Nanobody variants against a bacterial PadR regulator

The surface this nanobody covers is mostly helical, with acidic and nonpolar side chains lying side by side, and it takes in a little strand and loop as well. It belongs to the target, a bacterial transcription regulator PadR N-terminal domain-containing protein. All structures and binding effects described here come from computer modelling of the interface, and none is measured.

Target sequence: MDKRIRRFYMPMTETSFYILFTLRNEMHGYSIMKYVNDLTEGEISLGAGTVYTSLSKMEKDGLIVLAKTESNRKFYKITDLGLEILEIEIKRIERLYKNTRG

Starting nanobody: QVQLVETGGGLVQPGGSLRLSCTASGFHLGLWNMNWVRQAPGKGLEWLSGIDLGNGSTSYADSVKGRFTISRDNAKNTLYLQMNSLQPDDTAVYFCARVPAQYPPGSIGGMNYWGQGTQVTVSS

Predicted starting complex, target first:
């Protein structure tokens, strides 16, 4: 695991987590924003700028790949590295929750 | 440590049914593409069914379509294969396997974690 990946994604922000999580399905920026808003019942409303910045960074870092471009929309999908990072973050959150239940 | 453990195999008469289970540990089964594969005596590996990460879309080999059903229970971290209308040709060791996200379901050569298998025998 690259030291840069550990530094920036272990842990990750809640915003980055949801963007990465939605990309278990092949999606473009608007559909990501809608999916996260619906999933969190409006508690997280992503701006387009935040989504574009996150997608660019995650692609560069190898967590997602460009799957296709259709009608000027870029569709992304998670990689195995991205899935490994999700696993690590989910385990961290599960441990945190478990430790509060005593 | 990533582990997959298959259970539910056994001896069954032709026309019978079995339900196989595959319990995962060390990872969240619902995050990954999961598959059932079998190996009949003296034969190579045969892909049977897969369930996709994300939306959970299922796929089947023609040889089992309509008779076998793949499913999962993410809360129990368990993959299932319901097998109906079993015939002697279905006699094999059955494995569950995880495949990397970049490979399509059924890419046997890409499957990187395997269970130890469970024996299914359909008596003639």
């Amino acid at each position: 695991m690259d030291k840069r990946i550990r530094r920036f994604y272990m842990p990750m922000t809640e915003t980055s987590f949801y963007i990465l999580f939605t990309l278990r399905n092949e999606m473009h920026g608007y559909s990501i924003m809608k999916y996260v808003n619906d999933l969190t019942e409006g508690e997280i409303s992503l701006g387009a700028g935040t989504v574009y910045t996150s997608l660019s960074k995650m692609e560069k870092d190898g967590l997602i790949v460009l799957a296709k471009t259709e009608s000027n929309r870029k569709f992304y999908k998670i990689t195995d590295l991205g899935l490994e990072i999700l696993e690590i973050e989910i385990k961290r959150i599960e441990r945190l929750y478990k430790n509060t239940r005593g | 440590q990533v582990q997959l453990v298959e259970t539910g195999g056994g001896l069954v008469q032709p026309g019978g049914s079995l339900r196989l289970s595959c319990t995962a540990s060390g990872f969240h089964l619902g995050l990954w593409n999961m598959n059932w594969v079998r190996q009949a005596p003296g034969k190579g590996l045969e892909w049977l069914s897969g369930i996709d990460l994300g939306n959970g879309s299922t796929s089947y080999a023609d040889s089992v379509k309509g008779r076998f059903t793949i499913s999962r229970d993410n809360a129990k971290n368990t993959l299932y294969l319901q097998m109906n209308s079993l015939q002697p040709d279905d006699t094999a060791v059955y494995f569950c396997a995880r495949v990397p996200a970049q490979y399509p379901p059924g890419s046997i050569g890409g499957m990187n974690y395997w269970g130890q298998g469970t024996q299914v025998t359909v008596s003639s």

Residues are numbered sequentially along each chain, not by an antibody scheme. In the starting design, the binder's CDR1 lies along a target helix. Its G26 backbone hydrogen-bonds to target K91, and its H28 hydrogen-bonds to target E87 and E94 while resting against E87 and I90. Binder L31 and W32 also meet E87, with W32 covering target L83. In CDR2, L53 leans on target R24 and N55 makes a backbone hydrogen bond with target N25. In CDR3, A101 makes one with target D80. Each trial edits the baseline, meaning the best design so far, and is compared with it.

Trial 1 makes the edit P100S in CDR3, and the predicted effect is strongly positive. The proline only grazes target D80, whereas the serine hydrogen-bonds to it. Proline has no donor to offer a carboxylate, so the new bond is a plausible source of the gain. A freer backbone may also help the other loops settle: binder L31 now reaches target R24, and binder L53 adds a backbone hydrogen bond with R24 and contact with target L83. P100S enters the baseline.

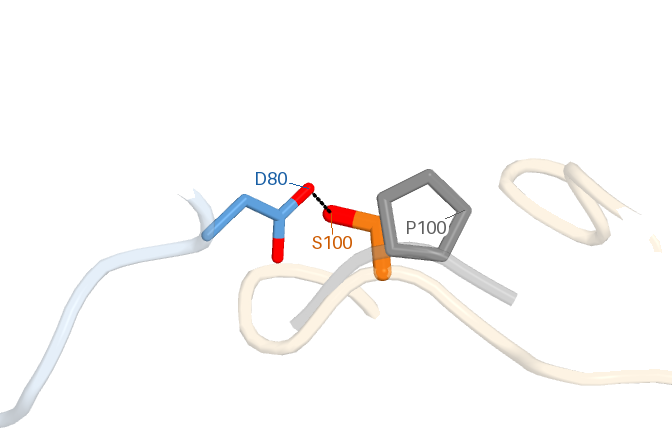
P100S beside target D80, with the old side chain in gray, the new one in orange and the target in blue. The close-ups each come from a single predicted structure, whose polar contacts are dashed; the text counts only contacts that most of the models share.

Trial 2 combines W32R in CDR1 with L53E in CDR2, to a strongly negative predicted effect. In the baseline, W32 lies against target D80, L83 and E84 and hydrogen-bonds to E87, while L53 sits against target R24 and L83. The variant cannot be placed reliably on the target, so its contacts are unknown. Although each new charge looks complementary to a nearby target residue, two charged groups are probably poor cover for nonpolar L83.

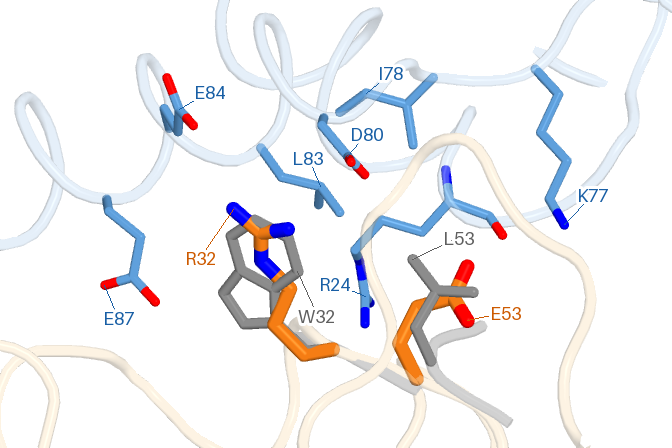
W32R and L53E laid onto the baseline's pose, with target R24, D80, L83, E84 and E87.

In trial 3, the CDR3 edit A101L has a negative predicted effect. Leucine keeps the backbone hydrogen bond with target D80 and adds packing against I78, T79, D80 and L83. Elsewhere, however, binder L31 comes away from target F21 and R24, and binder W32 from D80. The larger side chain may gain its own contacts at the expense of the overall fit. Alanine stays.

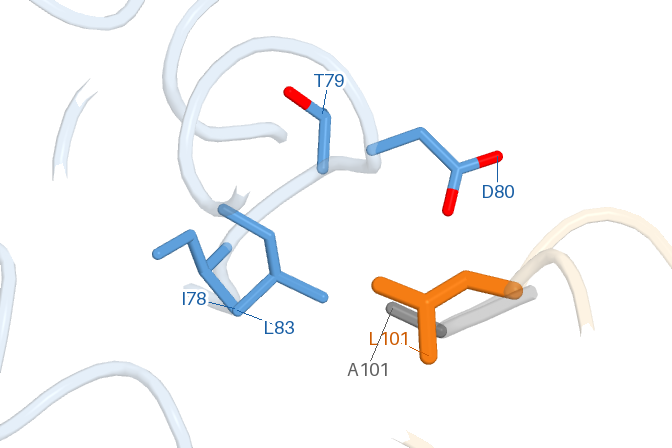
A101L with target I78, T79, D80 and L83.

Trial 4 puts F27K and H28R into CDR1, and the predicted effect is negative by a wide margin. Position 27 only brushes target E87 with either side chain. At 28, arginine keeps the backbone hydrogen bond with E87 and forms a salt bridge with target E94, but gives up histidine's side-chain bond to E87 and its packing against E87 and I90. Binder W32 also loses its bond to E87, and L31 its contact with target F21 and R24. Extra positive charge near this acidic helix seems not to make up for the lost fit, though the two edits cannot be judged separately.

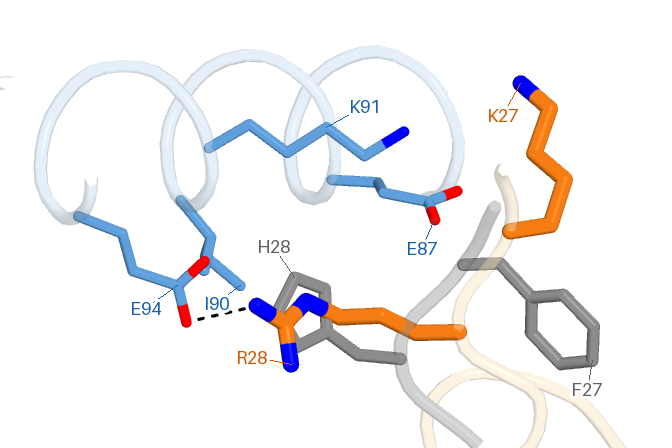
F27K and H28R with target E87, I90, K91 and E94.

For trial 5, T58I in CDR2, the predicted effect is neutral. Neither threonine nor isoleucine is in lasting contact with the target, which fits the result. Binder W32 merely trades packing against target D80 for packing against E87. The edit is not carried forward.

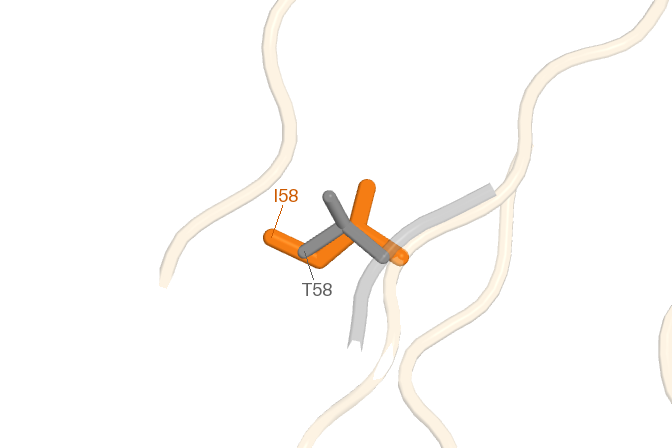
T58I, with no target residue near enough to be drawn.

Trial 6 pairs H28L with W32Y in CDR1, and the predicted effect is negative. Leucine retains the backbone hydrogen bond with target E87 and lies against E87, I90 and K91, but it cannot make histidine's side-chain bonds to E87 and E94. Tyrosine still covers target L83 and hydrogen-bonds to E87, with its other packing shifted from D80 and E84 to E87. Binder L31 leaves target F21 and R24. The cost could come from the missing polar bonds, the smaller ring or both.

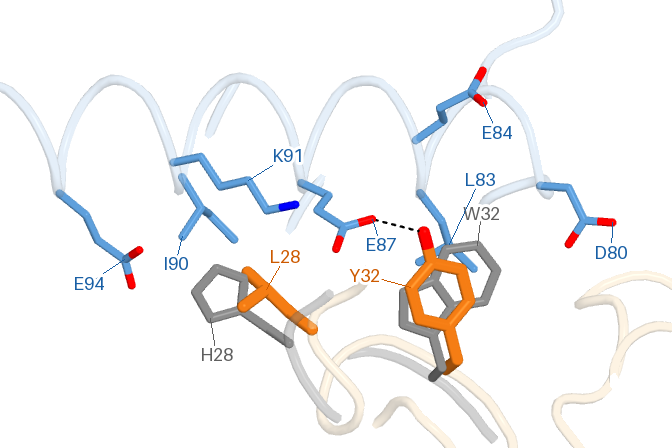
H28L and W32Y with target D80, L83, E84, E87, I90, K91 and E94.

Trial 7 edits the same positions to H28R and W32E, with a large negative predicted effect. No dependable binding pose emerges to compare with the baseline, where both residues hydrogen-bond to target E87. Glutamate at 32 would bring a negative charge among target D80, E84 and E87 while removing the ring from L83. Repulsion and lost packing are reasonable guesses, and the arginine may contribute too.

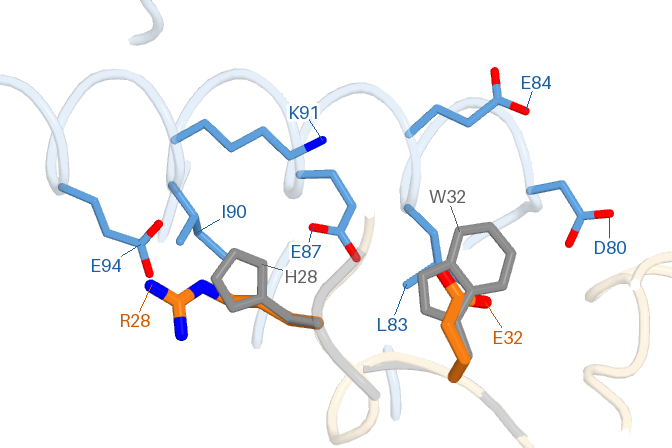
H28R and W32E laid onto the baseline's pose, with target D80, L83, E84, E87, I90 and E94.

In trial 8, H28L in CDR1 and L53N in CDR2 together have no appreciable predicted effect. L28 keeps the backbone bond with target E87 and the packing against E87 and I90, without histidine's side-chain bonds. N53 keeps the backbone bond with target R24 but no longer packs against R24 or L83. Binder G26 loses its bond to target K91, and L31 its contact with F21 and R24. Meanwhile binder A101 gains a backbone hydrogen bond with target K77 and contact with T79, which may offset those losses. The baseline is unchanged.

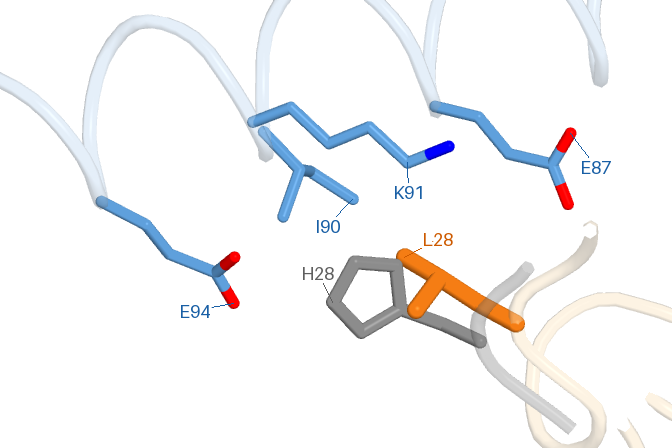
H28L with target E87, I90, K91 and E94.

Trial 9 introduces N55I in CDR2 and A101K in CDR3. The predicted effect is strongly negative. The original residues make backbone hydrogen bonds with target N25 and D80 respectively, but the variant's placement is too uncertain to show what replaces them. A long lysine may fit badly at 101, which would agree with the result for A101L, although a cost from isoleucine at 55 cannot be excluded.

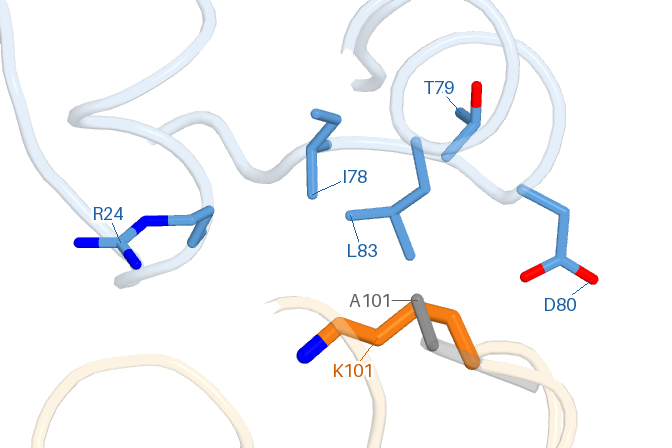
A101K with target R24, I78, T79, D80 and L83.

The predicted effect of trial 10, N33S in CDR1, is positive. Neither residue holds a steady contact with the target, and the one addition is that binder A101 rests against target T79. The contacts do little to explain the gain. Perhaps a smaller side chain next to W32 helps the binder's loops fit together. N33S joins P100S in the baseline.

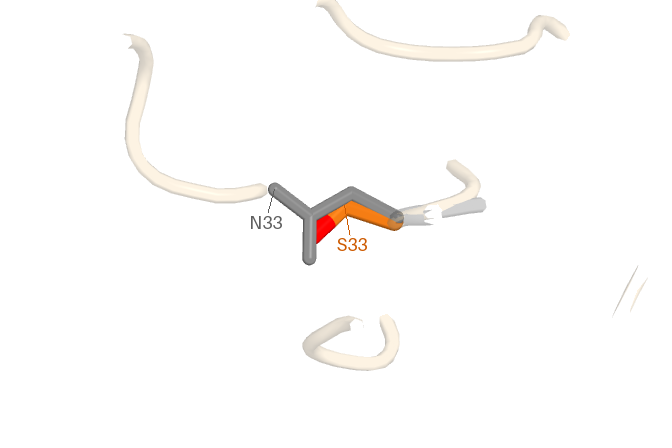
N33S, with no target residue near enough to be drawn.

Trial 11 combines L31Y in CDR1 with G54E in CDR2, and the predicted effect is sharply negative. In the baseline, L31 nestles among target F21, R24, E87 and I90, while G54 just skims target R24 and N25. The modelling yields no trustworthy complex for the variant. Both edits add bulk close to the target, so crowding at either site is a possible cause.

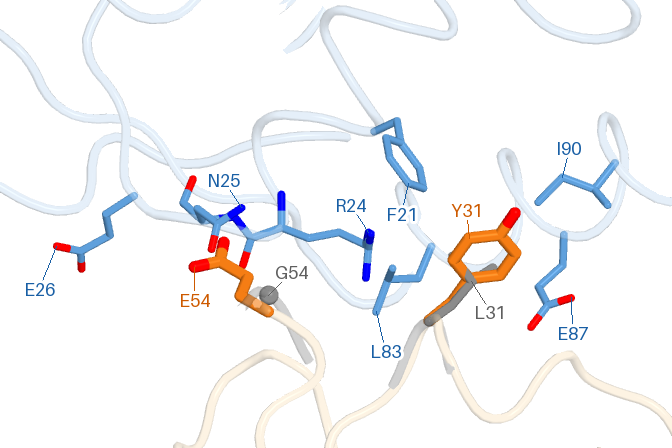
L31Y and G54E laid onto the baseline's pose, with target F21, R24, N25, E26, E87 and I90.

Trial 12, W32Y in CDR1 with L53N in CDR2, gives a negative predicted effect. Tyrosine keeps contact with target L83 but loses tryptophan's packing against D80 and E84 and its hydrogen bond to E87. Asparagine retains only the backbone bond with target R24. Binder L31 also slips off R24, while A101 gains contact with target D80. W32Y appears both here and in trial 6, and its two partner edits are neutral together in trial 8. That points toward the tyrosine as the liability, although it is never tested alone.

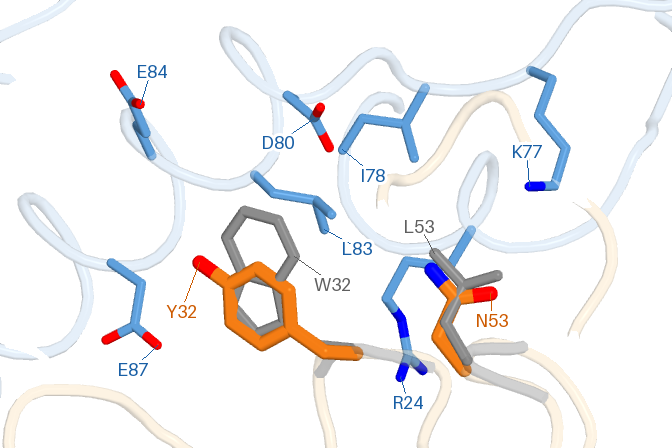
W32Y and L53N with target R24, D80, L83, E84 and E87.

In trial 13, the CDR2 edit G54L has a strongly negative predicted effect. Where glycine scarcely meets the target, leucine presses against N25, and the binder residues on either side give way. L53 loses contact with target L83, and N55 loses its backbone bond with N25. This part of the loop probably has little room for a side chain, or needs a backbone shape that glycine adopts most easily.

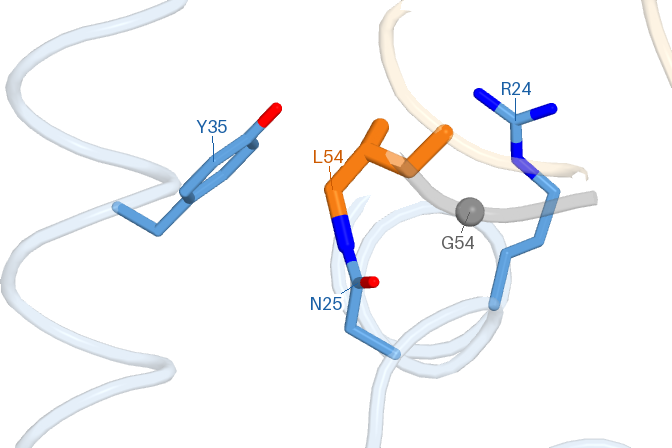
G54L with target R24, N25 and Y35.

Trial 14 makes the edit L53I in CDR2, and the predicted effect is negative. Isoleucine still lies against target R24 and L83, but the backbone hydrogen bond with R24 is gone. The two side chains are equal in size and both nonpolar, so shape is the likelier issue. Isoleucine branches right next to the backbone and may sit less comfortably in this loop.

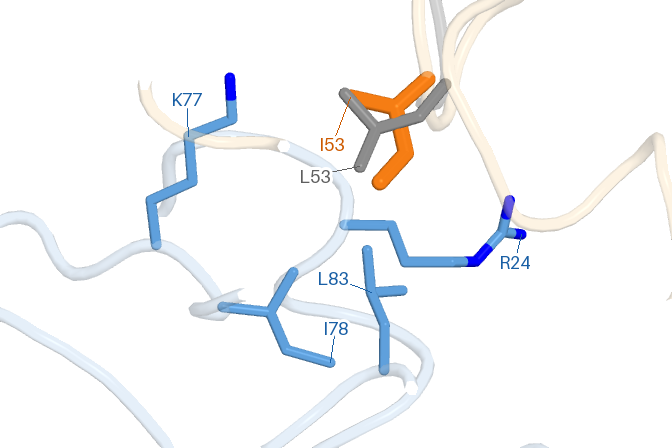
L53I with target R24, K77, I78 and L83.

With G54N in CDR2, trial 15 has a negative predicted effect. Asparagine makes only glancing contact with target R24, N25 and E26, and the neighbouring binder L53 loses its backbone bond with R24. The penalty is smaller than for leucine, but a polar and a nonpolar replacement both fare worse than glycine. That supports the idea that small size or backbone freedom matters here.

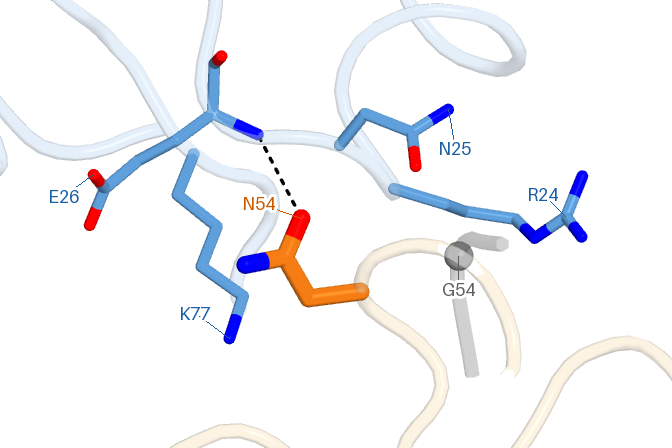
G54N with target R24, N25, E26 and K77.

Trial 16 pairs N55L in CDR2 with V99L in CDR3, and the predicted effect is positive. L55 preserves the backbone hydrogen bond with target N25, so that bond does not require asparagine. Position 99 has no lasting target contact before or after. Binder G30 and L53 both lose backbone bonds with target R24, which suggests that the loss of L53's bond is not the whole explanation in trials 14 and 15. The contacts do not account for the gain, and neither edit can be credited alone. Both enter the baseline.

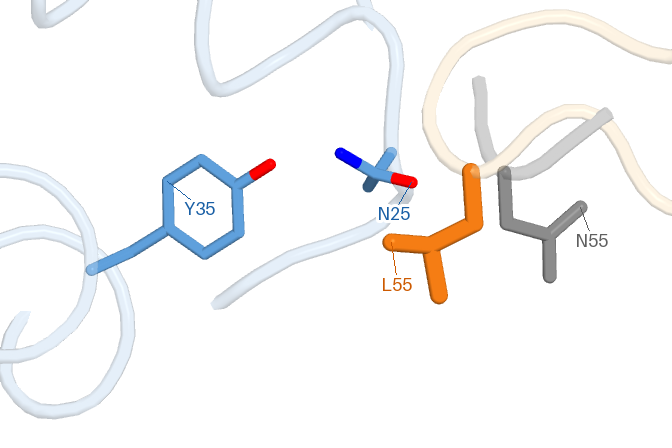
N55L with target N25 and Y35.

The best design overall carries P100S, N33S, N55L and V99L. Its predicted binding is far better than that of the starting design, and its interface is modelled with confidence.

Final nanobody: QVQLVETGGGLVQPGGSLRLSCTASGFHLGLWSMNWVRQAPGKGLEWLSGIDLGLGSTSYADSVKGRFTISRDNAKNTLYLQMNSLQPDDTAVYFCARLSAQYPPGSIGGMNYWGQGTQVTVSS

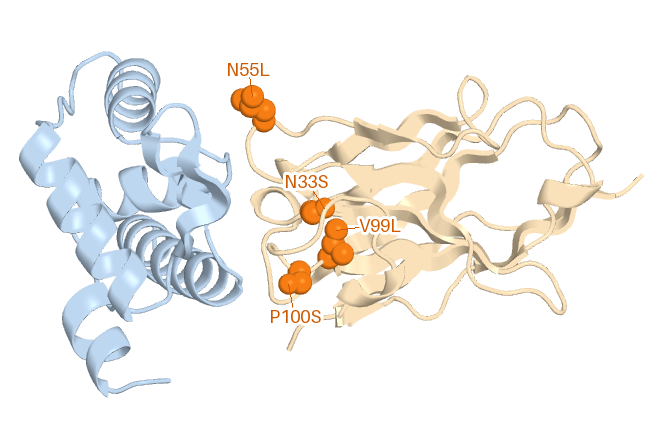
The whole final complex, with the target in pale blue, the binder in pale orange and the side chains that differ from the start as orange spheres.

Against this target, the predictions favor a CDR1 that combines nonpolar packing with hydrogen bonds to the acidic helix. Binder L31 fits among target F21, R24, L86, E87 and I90, and W32 supplies a broad ring that covers L83 and E84 while bonding to E87. Binder H28 bonds to target E87 and E94, although leucine is tolerated there in one pairing, and the G26 backbone holds target K91. In CDR3, they favor a small hydrogen-bond donor, serine, at 100 facing target D80, which is the largest single gain, with a compact alanine at 101. In CDR2, they favor leucine at 53 against target R24 and L83, glycine at 54, and a residue at 55 that keeps the backbone bond with target N25. Serine at 33 and the pair of leucines at 55 and 99 also help, for reasons the contacts leave open.

The predictions argue against adding a side chain at 54, enlarging 101, putting isoleucine at 53 and, on the evidence of paired edits, replacing W32. Every variant that adds a charged residue fares far worse, even where the charge looks complementary. Each of those carries two edits, so charge is not isolated as the cause, but the favored side chains on this surface are uncharged and close-fitting.